# Mutating a minibinder against a nucleotidyltransferase domain protein

The target was a nucleotidyltransferase domain protein from the Bacteroidota/Chlorobiota group.

Target sequence: MCLKQANKVKMSEETINKIRKFFKDKPVIKAYLFGSYARNQHDEKSDIDILVELDYSQKVGIEYIRMQIDLEELLNTKVDLVSAGGLSKYVKPYIDKDKVLIYERYN

Starting binder: DDDDEYLERLLRTLKRRIRRRARMLIRWIKRIKDDEDITVDDVSEEFKALLFDEFEALEDIYEEFSQ

Computed backbone of the complex, before any changes:
Amino acid sequence: MCLKQANKVKMSEETINKIRKFFKDKPVIKAYLFGSYARNQHDEKSDIDILVELDYSQKVGIEYIRMQIDLEELLNTKVDLVSAGGLSKYVKPYIDKDKVLIYERYN
Amino acid sequence: DDDDEYLERLLRTLKRRIRRRARMLIRWIKRIKDDEDITVDDVSEEFKALLFDEFEALEDIYEEFSQ
């Protein structure tokens, strides 16, 4: 196996739990890590990529932007929230390959 | 004014998100550039899908701050 990832650290369970608590009162049904953080290949310049399944039975709109702002403050790191509803058949396979479920409303 | 700072933060964040979605679109186009079956309508549909929630957020920002 490759052992050349000395500076790549898996996201801590504490951080994942902060994200889970954050989403509990948000219009989000599920959230996944994807991208470099899901692959444990991130560096200090990497955004935390989070795929969200939004709950459109509630008002989302501006809250979508607020969630990104608030998460960046909570985690002191740049975050990119991506809506699952906006993924095409061309992009979805690349995200689905590496995504890791971190939040689900019933859990 | 606190409302002005909040609005600027929302708009700055929205701008960053739109730029990132445009980069995703460009990367998509480059991956399939040799596929002559891709039409302008295909690109347009991808763009609309990628930015749907951003446009919904922009509408809300306008309504909230344009009283």

Nothing here was measured; every structure and every outcome is a computed prediction.

## The face of helix 2

The first variant was D53E. In the binder's helix 2, D53 hydrogen-bonded to target Y56 and S83 and lay against target Y64. When D53E was introduced, predicted binding was essentially unchanged, so the starting design stayed. Glutamate kept those contacts, suggesting that the site had room for a longer acid.

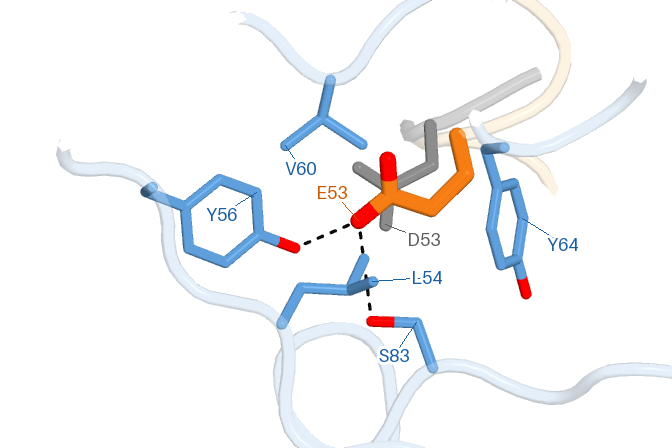
D53E near target Y56, Y64 and S83, with the old side chain gray, the new one orange and target residues blue. Dashes in these pictures mark polar contacts in a single prediction; the discussion ignores those that don't recur across predictions.

D53Q + E54M + D60E changed D53 along with E54, which grazed target Y64, and D60, which paired with target K59 and hydrogen-bonded to the target's I62 backbone. The change seemed to hurt predicted binding badly. No reliable bound arrangement emerged, so the loss of negative charge was only a possible cause.

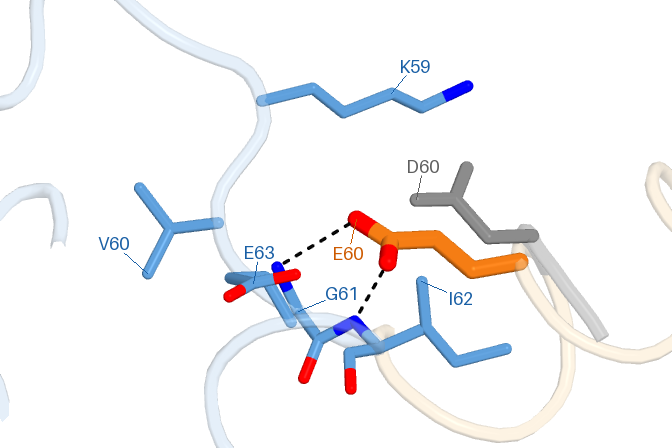
D60E near target K59, G61 and I62.

A49K + D60E combined the same mutation at 60 with replacement of A49, which rested on target G86. This was predicted to be a better binder and became the best design so far. E60 kept the salt bridge and backbone hydrogen bond, while K49 only brushed target G86 and S88. Neither mutation could be credited alone, but D60E now looked an unlikely sole cause of the preceding drop.

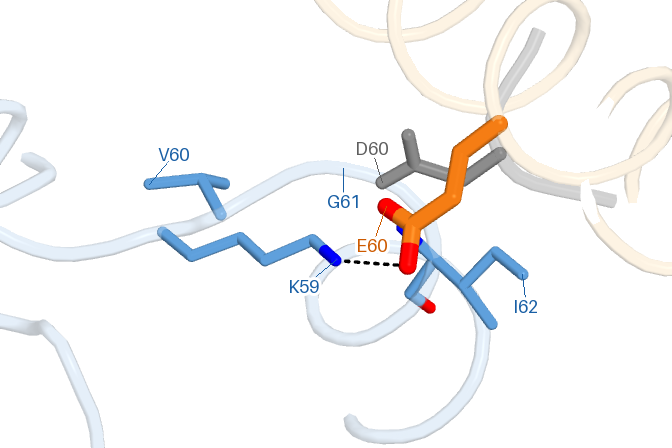
D60E beside target K59, V60, G61 and I62.

In D35E + L50M + E56R, helix 1's D35 had no lasting target contact, L50 skimmed target G86 and L87, and E56 skimmed target G61. Predicted affinity went up, and all three were kept. Only M50 made closer contact, settling against target G86 and S88. Flexible methionine may have fitted this loop better than branched leucine, though it was not tested alone.

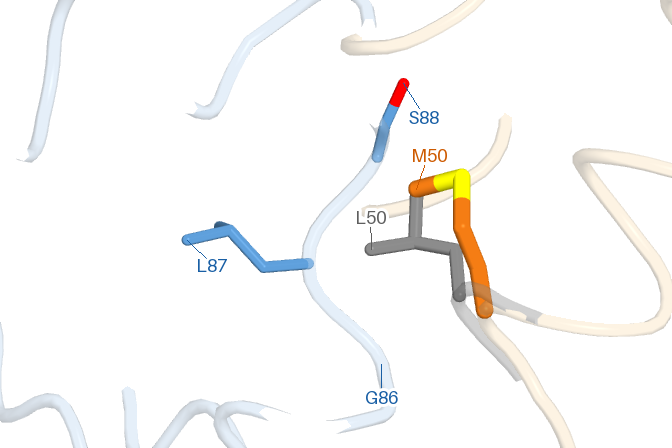
L50M at the target loop of G86, L87 and S88.

## Around the target's Y64 helix and D80 strand

R17V + R21N replaced two helix 1 arginines. R17 hydrogen-bonded to target Y64 and Q68, R21 formed a salt bridge with target D80, and both reached the target's L81 backbone. With these mutations in the best design so far, modelled binding was weakened. V17 made only glancing contact and N21 none that lasted, probably because neither had arginine's reach or charge.

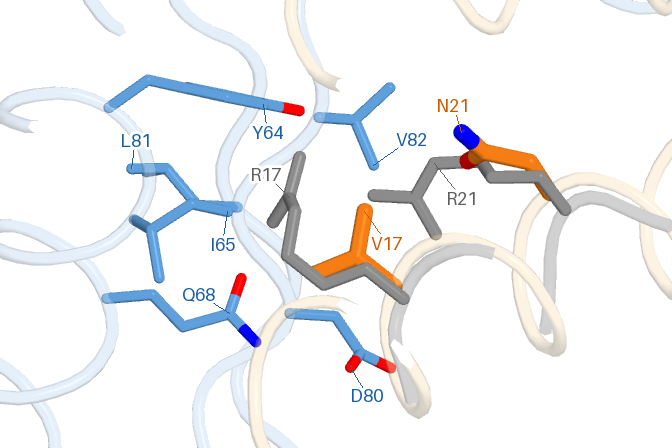
R17V + R21N near target Y64, Q68, D80 and L81.

I61M altered a helix 2 residue that leaned on target I62. The change seemed to help predicted binding and was carried forward. M61 touched the same partner, while binder D53 gained contact with target L54 and binder E54 with target Y64. Other contacts were lost, so a subtle reseating of the helices was a plausible but uncertain explanation.

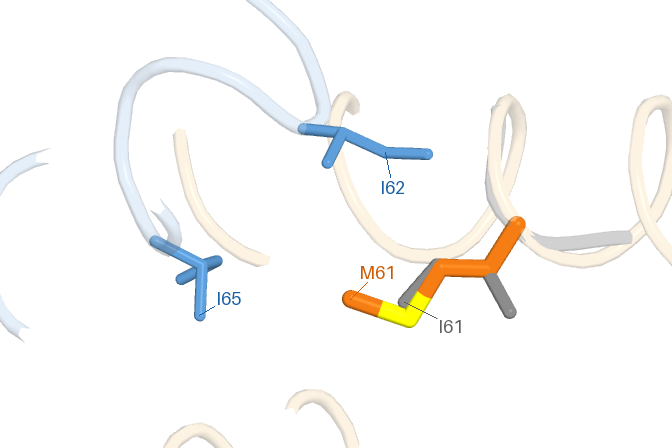
I61M beside target I62 and I65.

L14A shortened a helix 1 leucine that scarcely reached target I65. The prediction was for a worse binder. A14 grazed the same residue, so the contacts did not explain the drop; leucine may have supported the binder's own fold.

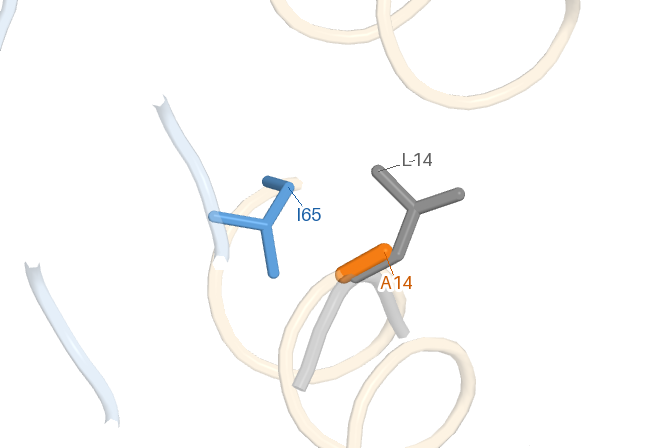
L14A near target I65.

R21K + I38W + D53R changed the partner of target D80, a loop residue just touching target Y90, and the acid bonded to target Y56 and S83. Computed affinity fell sharply, and the complex could not be modelled reliably. D53R was a reasonable suspect, since it replaced a small hydrogen-bond acceptor with a large donor, but it was not isolated.

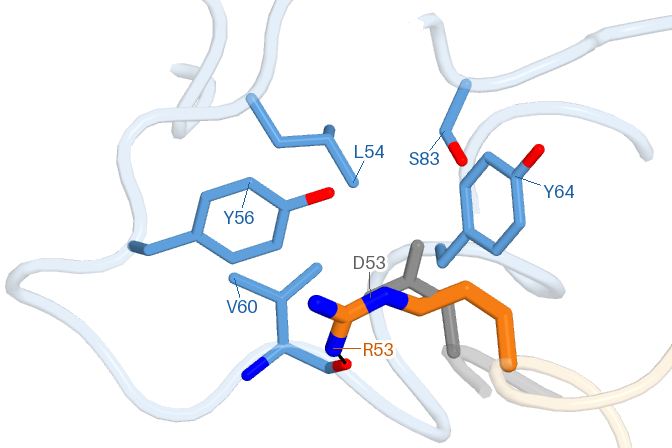
D53R among target L54, Y56, Y64 and S83.

E54Q neutralized the helix 2 glutamate lying against target Y64. When it was introduced, predicted binding was greatly weakened. Q54 hardly met that ring, and binder D53 lost contact with target L54. Such a large effect from a similarly shaped side chain suggested that the charge mattered, although E54 had no salt bridge to the target.

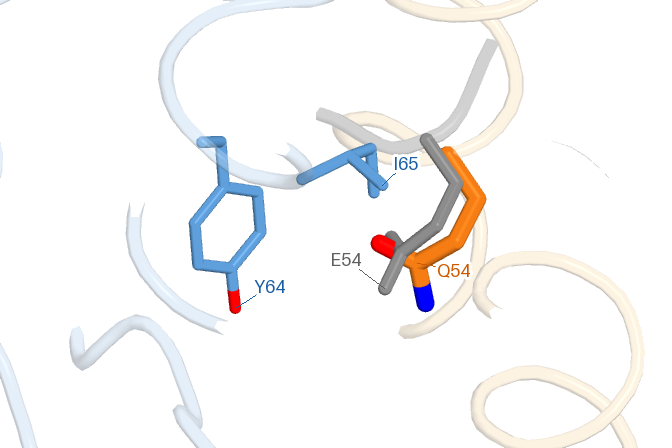
E54Q near target Y64 and I65.

R16H replaced a helix 1 arginine that paired with target E72 but sat near the positive target K78. The change seemed to do little to predicted binding and was not kept. H16 had no persistent contact; relief from repulsion may have offset the lost salt bridge.

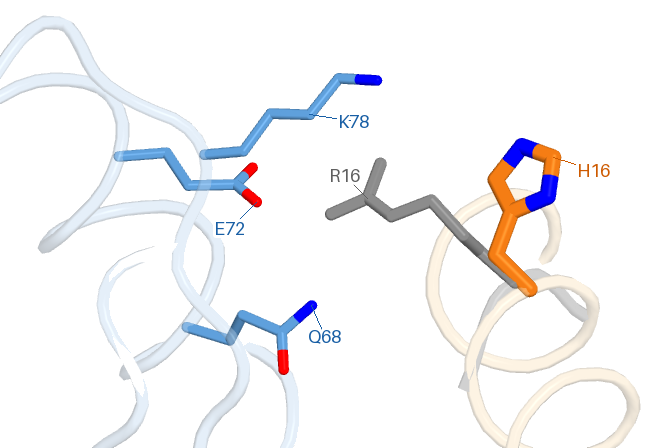
R16H near target Q68, E72 and K78.

E54L put a hydrophobic side chain where the glutamate met target Y64. This was predicted to be a far worse binder. The leucine still lay against the ring, so that contact alone apparently could not substitute for the carboxylate.

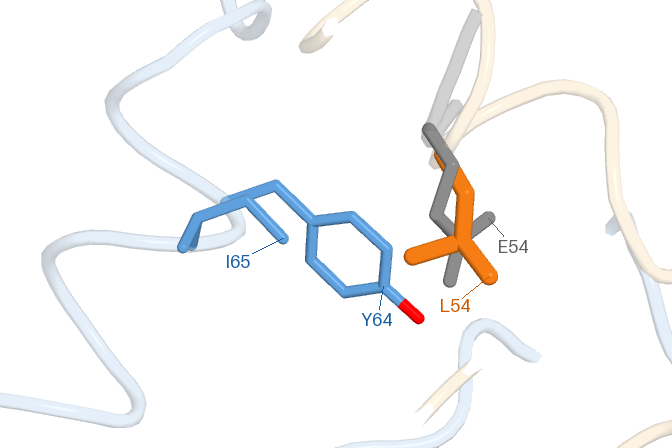
E54L beside target Y64 and I65.

## The Y90 patch and the interface rim

W28V + I29L + E54T changed helix 1's W28, which contacted target V91 and Y94, and I29, which contacted target Y90, together with E54 at target Y64. Predicted affinity dropped steeply. V28 and L29 both still engaged the patch, whereas T54 only brushed target Y64. Given the earlier results at 54, losing the glutamate was the likeliest cause.

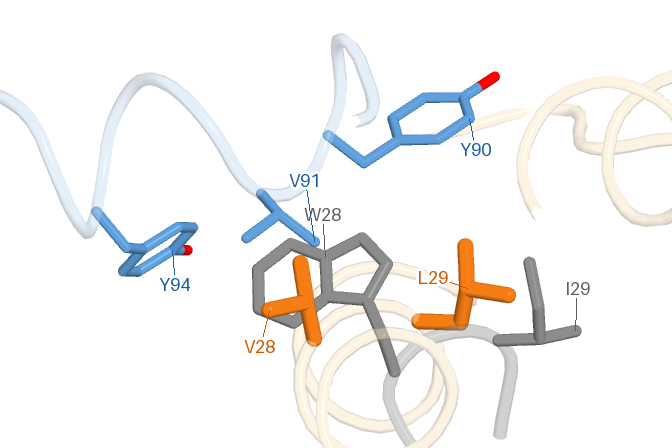
W28V + I29L against target Y90, V91 and Y94.

W28A alone trimmed the tryptophan facing target V91 and Y94 to a methyl group. When it was introduced, predicted binding improved, giving a new best design so far. A28 touched target Y90, V91 and Y94. Binder M24 now reached target F34, binder R31 met target Y94, and binder M50 formed a backbone-to-backbone hydrogen bond with target G86. Removing the bulky ring probably let the helices sit closer to the target.

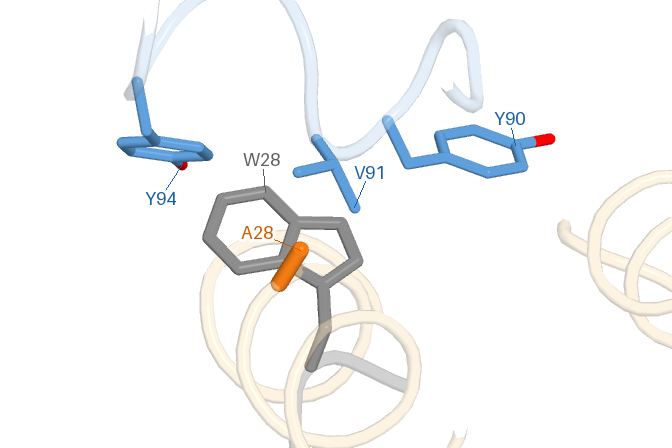
W28A against target Y90, V91 and Y94.

R9E reversed a charge early in helix 1, where R9 paired with target E73 and rested on target I69. The change seemed to do nothing much to modelled binding and was left out. E9 paired with target R66 instead, apparently an even trade.

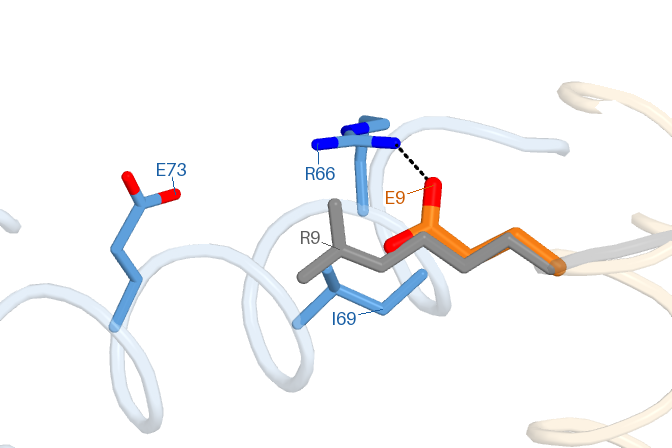
R9E near target R66, I69 and E73.

D42E lengthened a helix 2 acid that hydrogen-bonded to target Y90. The prediction was for a neutral change, so D42 stayed. E42 had no stable target contact, suggesting that this hydrogen bond contributed little.

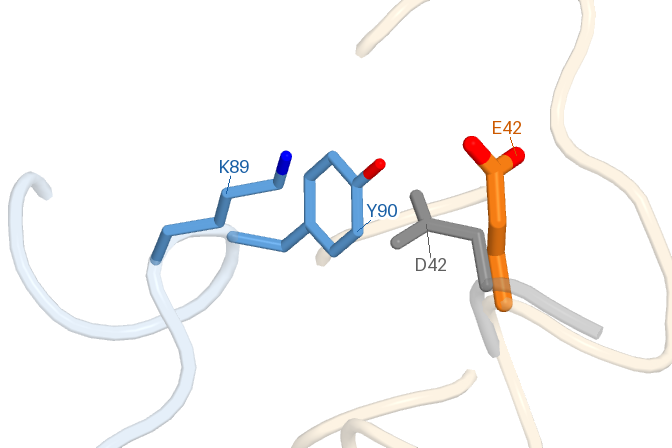
D42E near target K89 and Y90.

## Along the length of helix 1

In Y6E + M24R + M61I, Y6 had hydrogen-bonded to target R66, M24 had touched target F34, and M61 had touched target I62. Predicted affinity went far down. That happened despite new salt bridges from E6 to target R66 and from R24 to target D49 and D80. Binder M50 lost its backbone bond to target G86, and M61I undid an earlier gain, so several causes were possible.

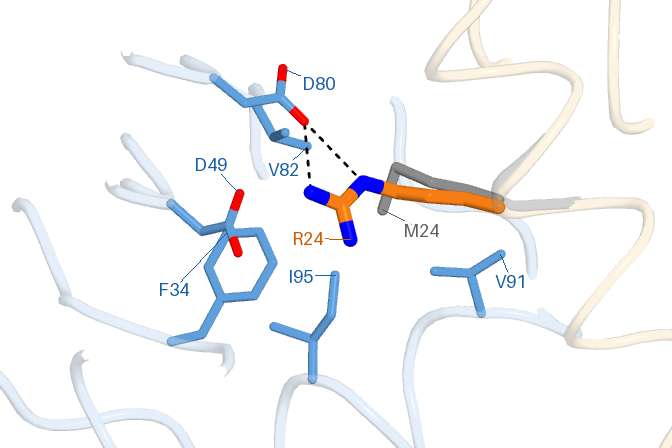
M24R among target F34, D49, D80 and V91.

M24R + E54Q replaced the side chains lying on target F34 and Y64. With this pair introduced, modelled binding was weakened. R24 made the same salt bridges, binder M50 again lost its backbone bond, and Q54 only grazed target Y64. E54Q could have accounted for the drop, leaving arginine's own effect unresolved.

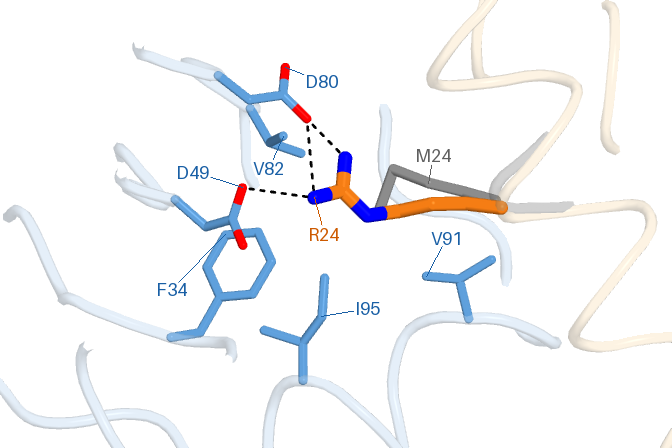
M24R near target F34, D49, D80 and V82.

T13Y enlarged a residue nestled against target I65 and I69. The change seemed to make little difference to predicted binding and was not adopted. Y13 lay along target Q68, I69 and E72 and hydrogen-bonded to the last, perhaps just compensating for leaving target I65.

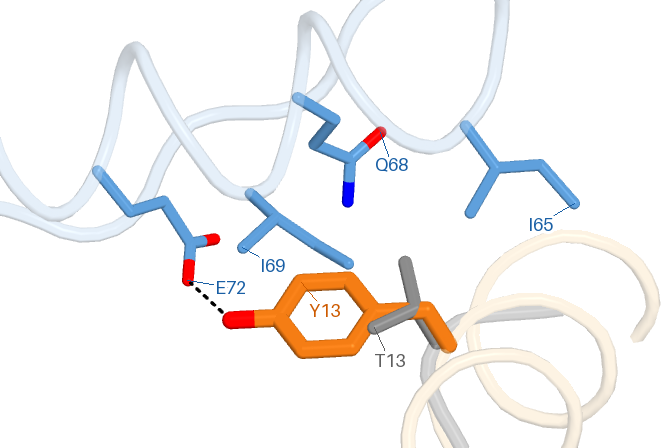
T13Y beside target I65, Q68, I69 and E72.

R9E + E54Q changed the arginine paired with target E73 and the glutamate against target Y64. This was predicted to be a worse binder. E9 again switched to target R66, while Q54 made only faint contact with target Y64. Since R9E alone had been neutral in the same design, E54Q was the probable cause.

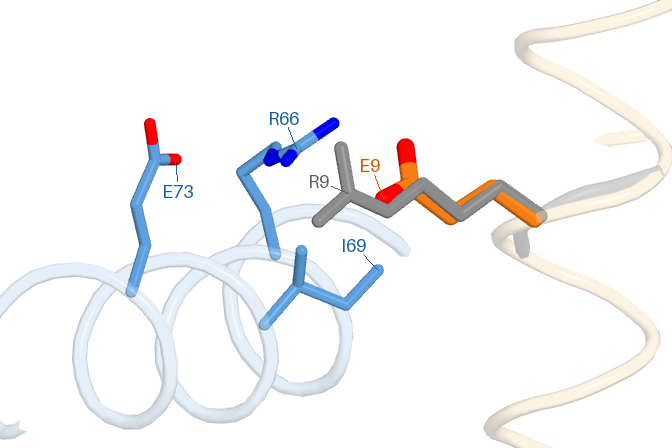
R9E beside target R66, I69 and E73.

## The whole interface

The overall best design carried W28A + D35E + A49K + L50M + E56R + D60E + I61M. Its interface was modelled with confidence, and it was predicted to bind far better than the starting design.

Final binder: DDDDEYLERLLRTLKRRIRRRARMLIRAIKRIKDEEDITVDDVSEEFKKMLFDEFRALEEMYEEFSQ

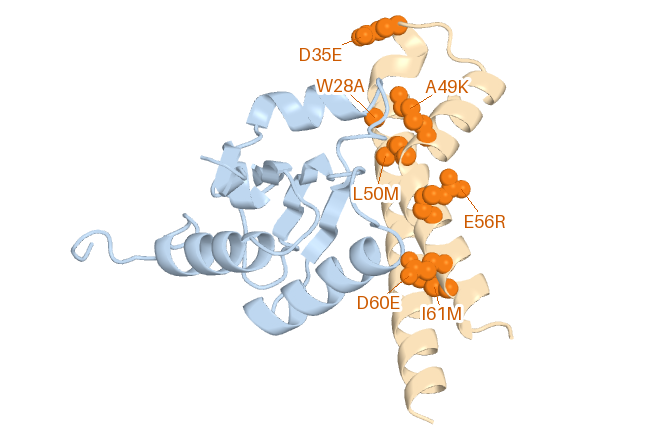
The final complex, with the target pale blue, the binder pale orange and side chains that differ from the start as orange spheres.

On binder helix 1, the predictions favored long, positive hydrogen-bond donors: R17 at target Y64, Q68 and L81, and R21 at target D80, though neither was tested alone. Binder R20, never varied, paired with target D47 and D80. Leucine was preferred to alanine at 14, while alanine was preferred to tryptophan at 28, amid hydrophobic neighbors covering target F34 and Y90.

On binder helix 2, they favored an acid of either length at 53 for target Y56 and S83, and especially glutamate at 54, where every replacement came with weaker predicted binding. Methionine suited 61, against target I62. Methionine at 50, on the target's G86 loop, and glutamate at 60, by target K59, were favored as parts of combinations.

Binder positions 9, 13, 16 and 42 tolerated the mutations tried without predicted benefit. The predictions argued against removing the acids at 53 and 54, shortening R17 and R21 together, or crowding position 28 with a large ring. They also argued against trusting added salt bridges, which did not rescue variants that gave up a favored residue elsewhere.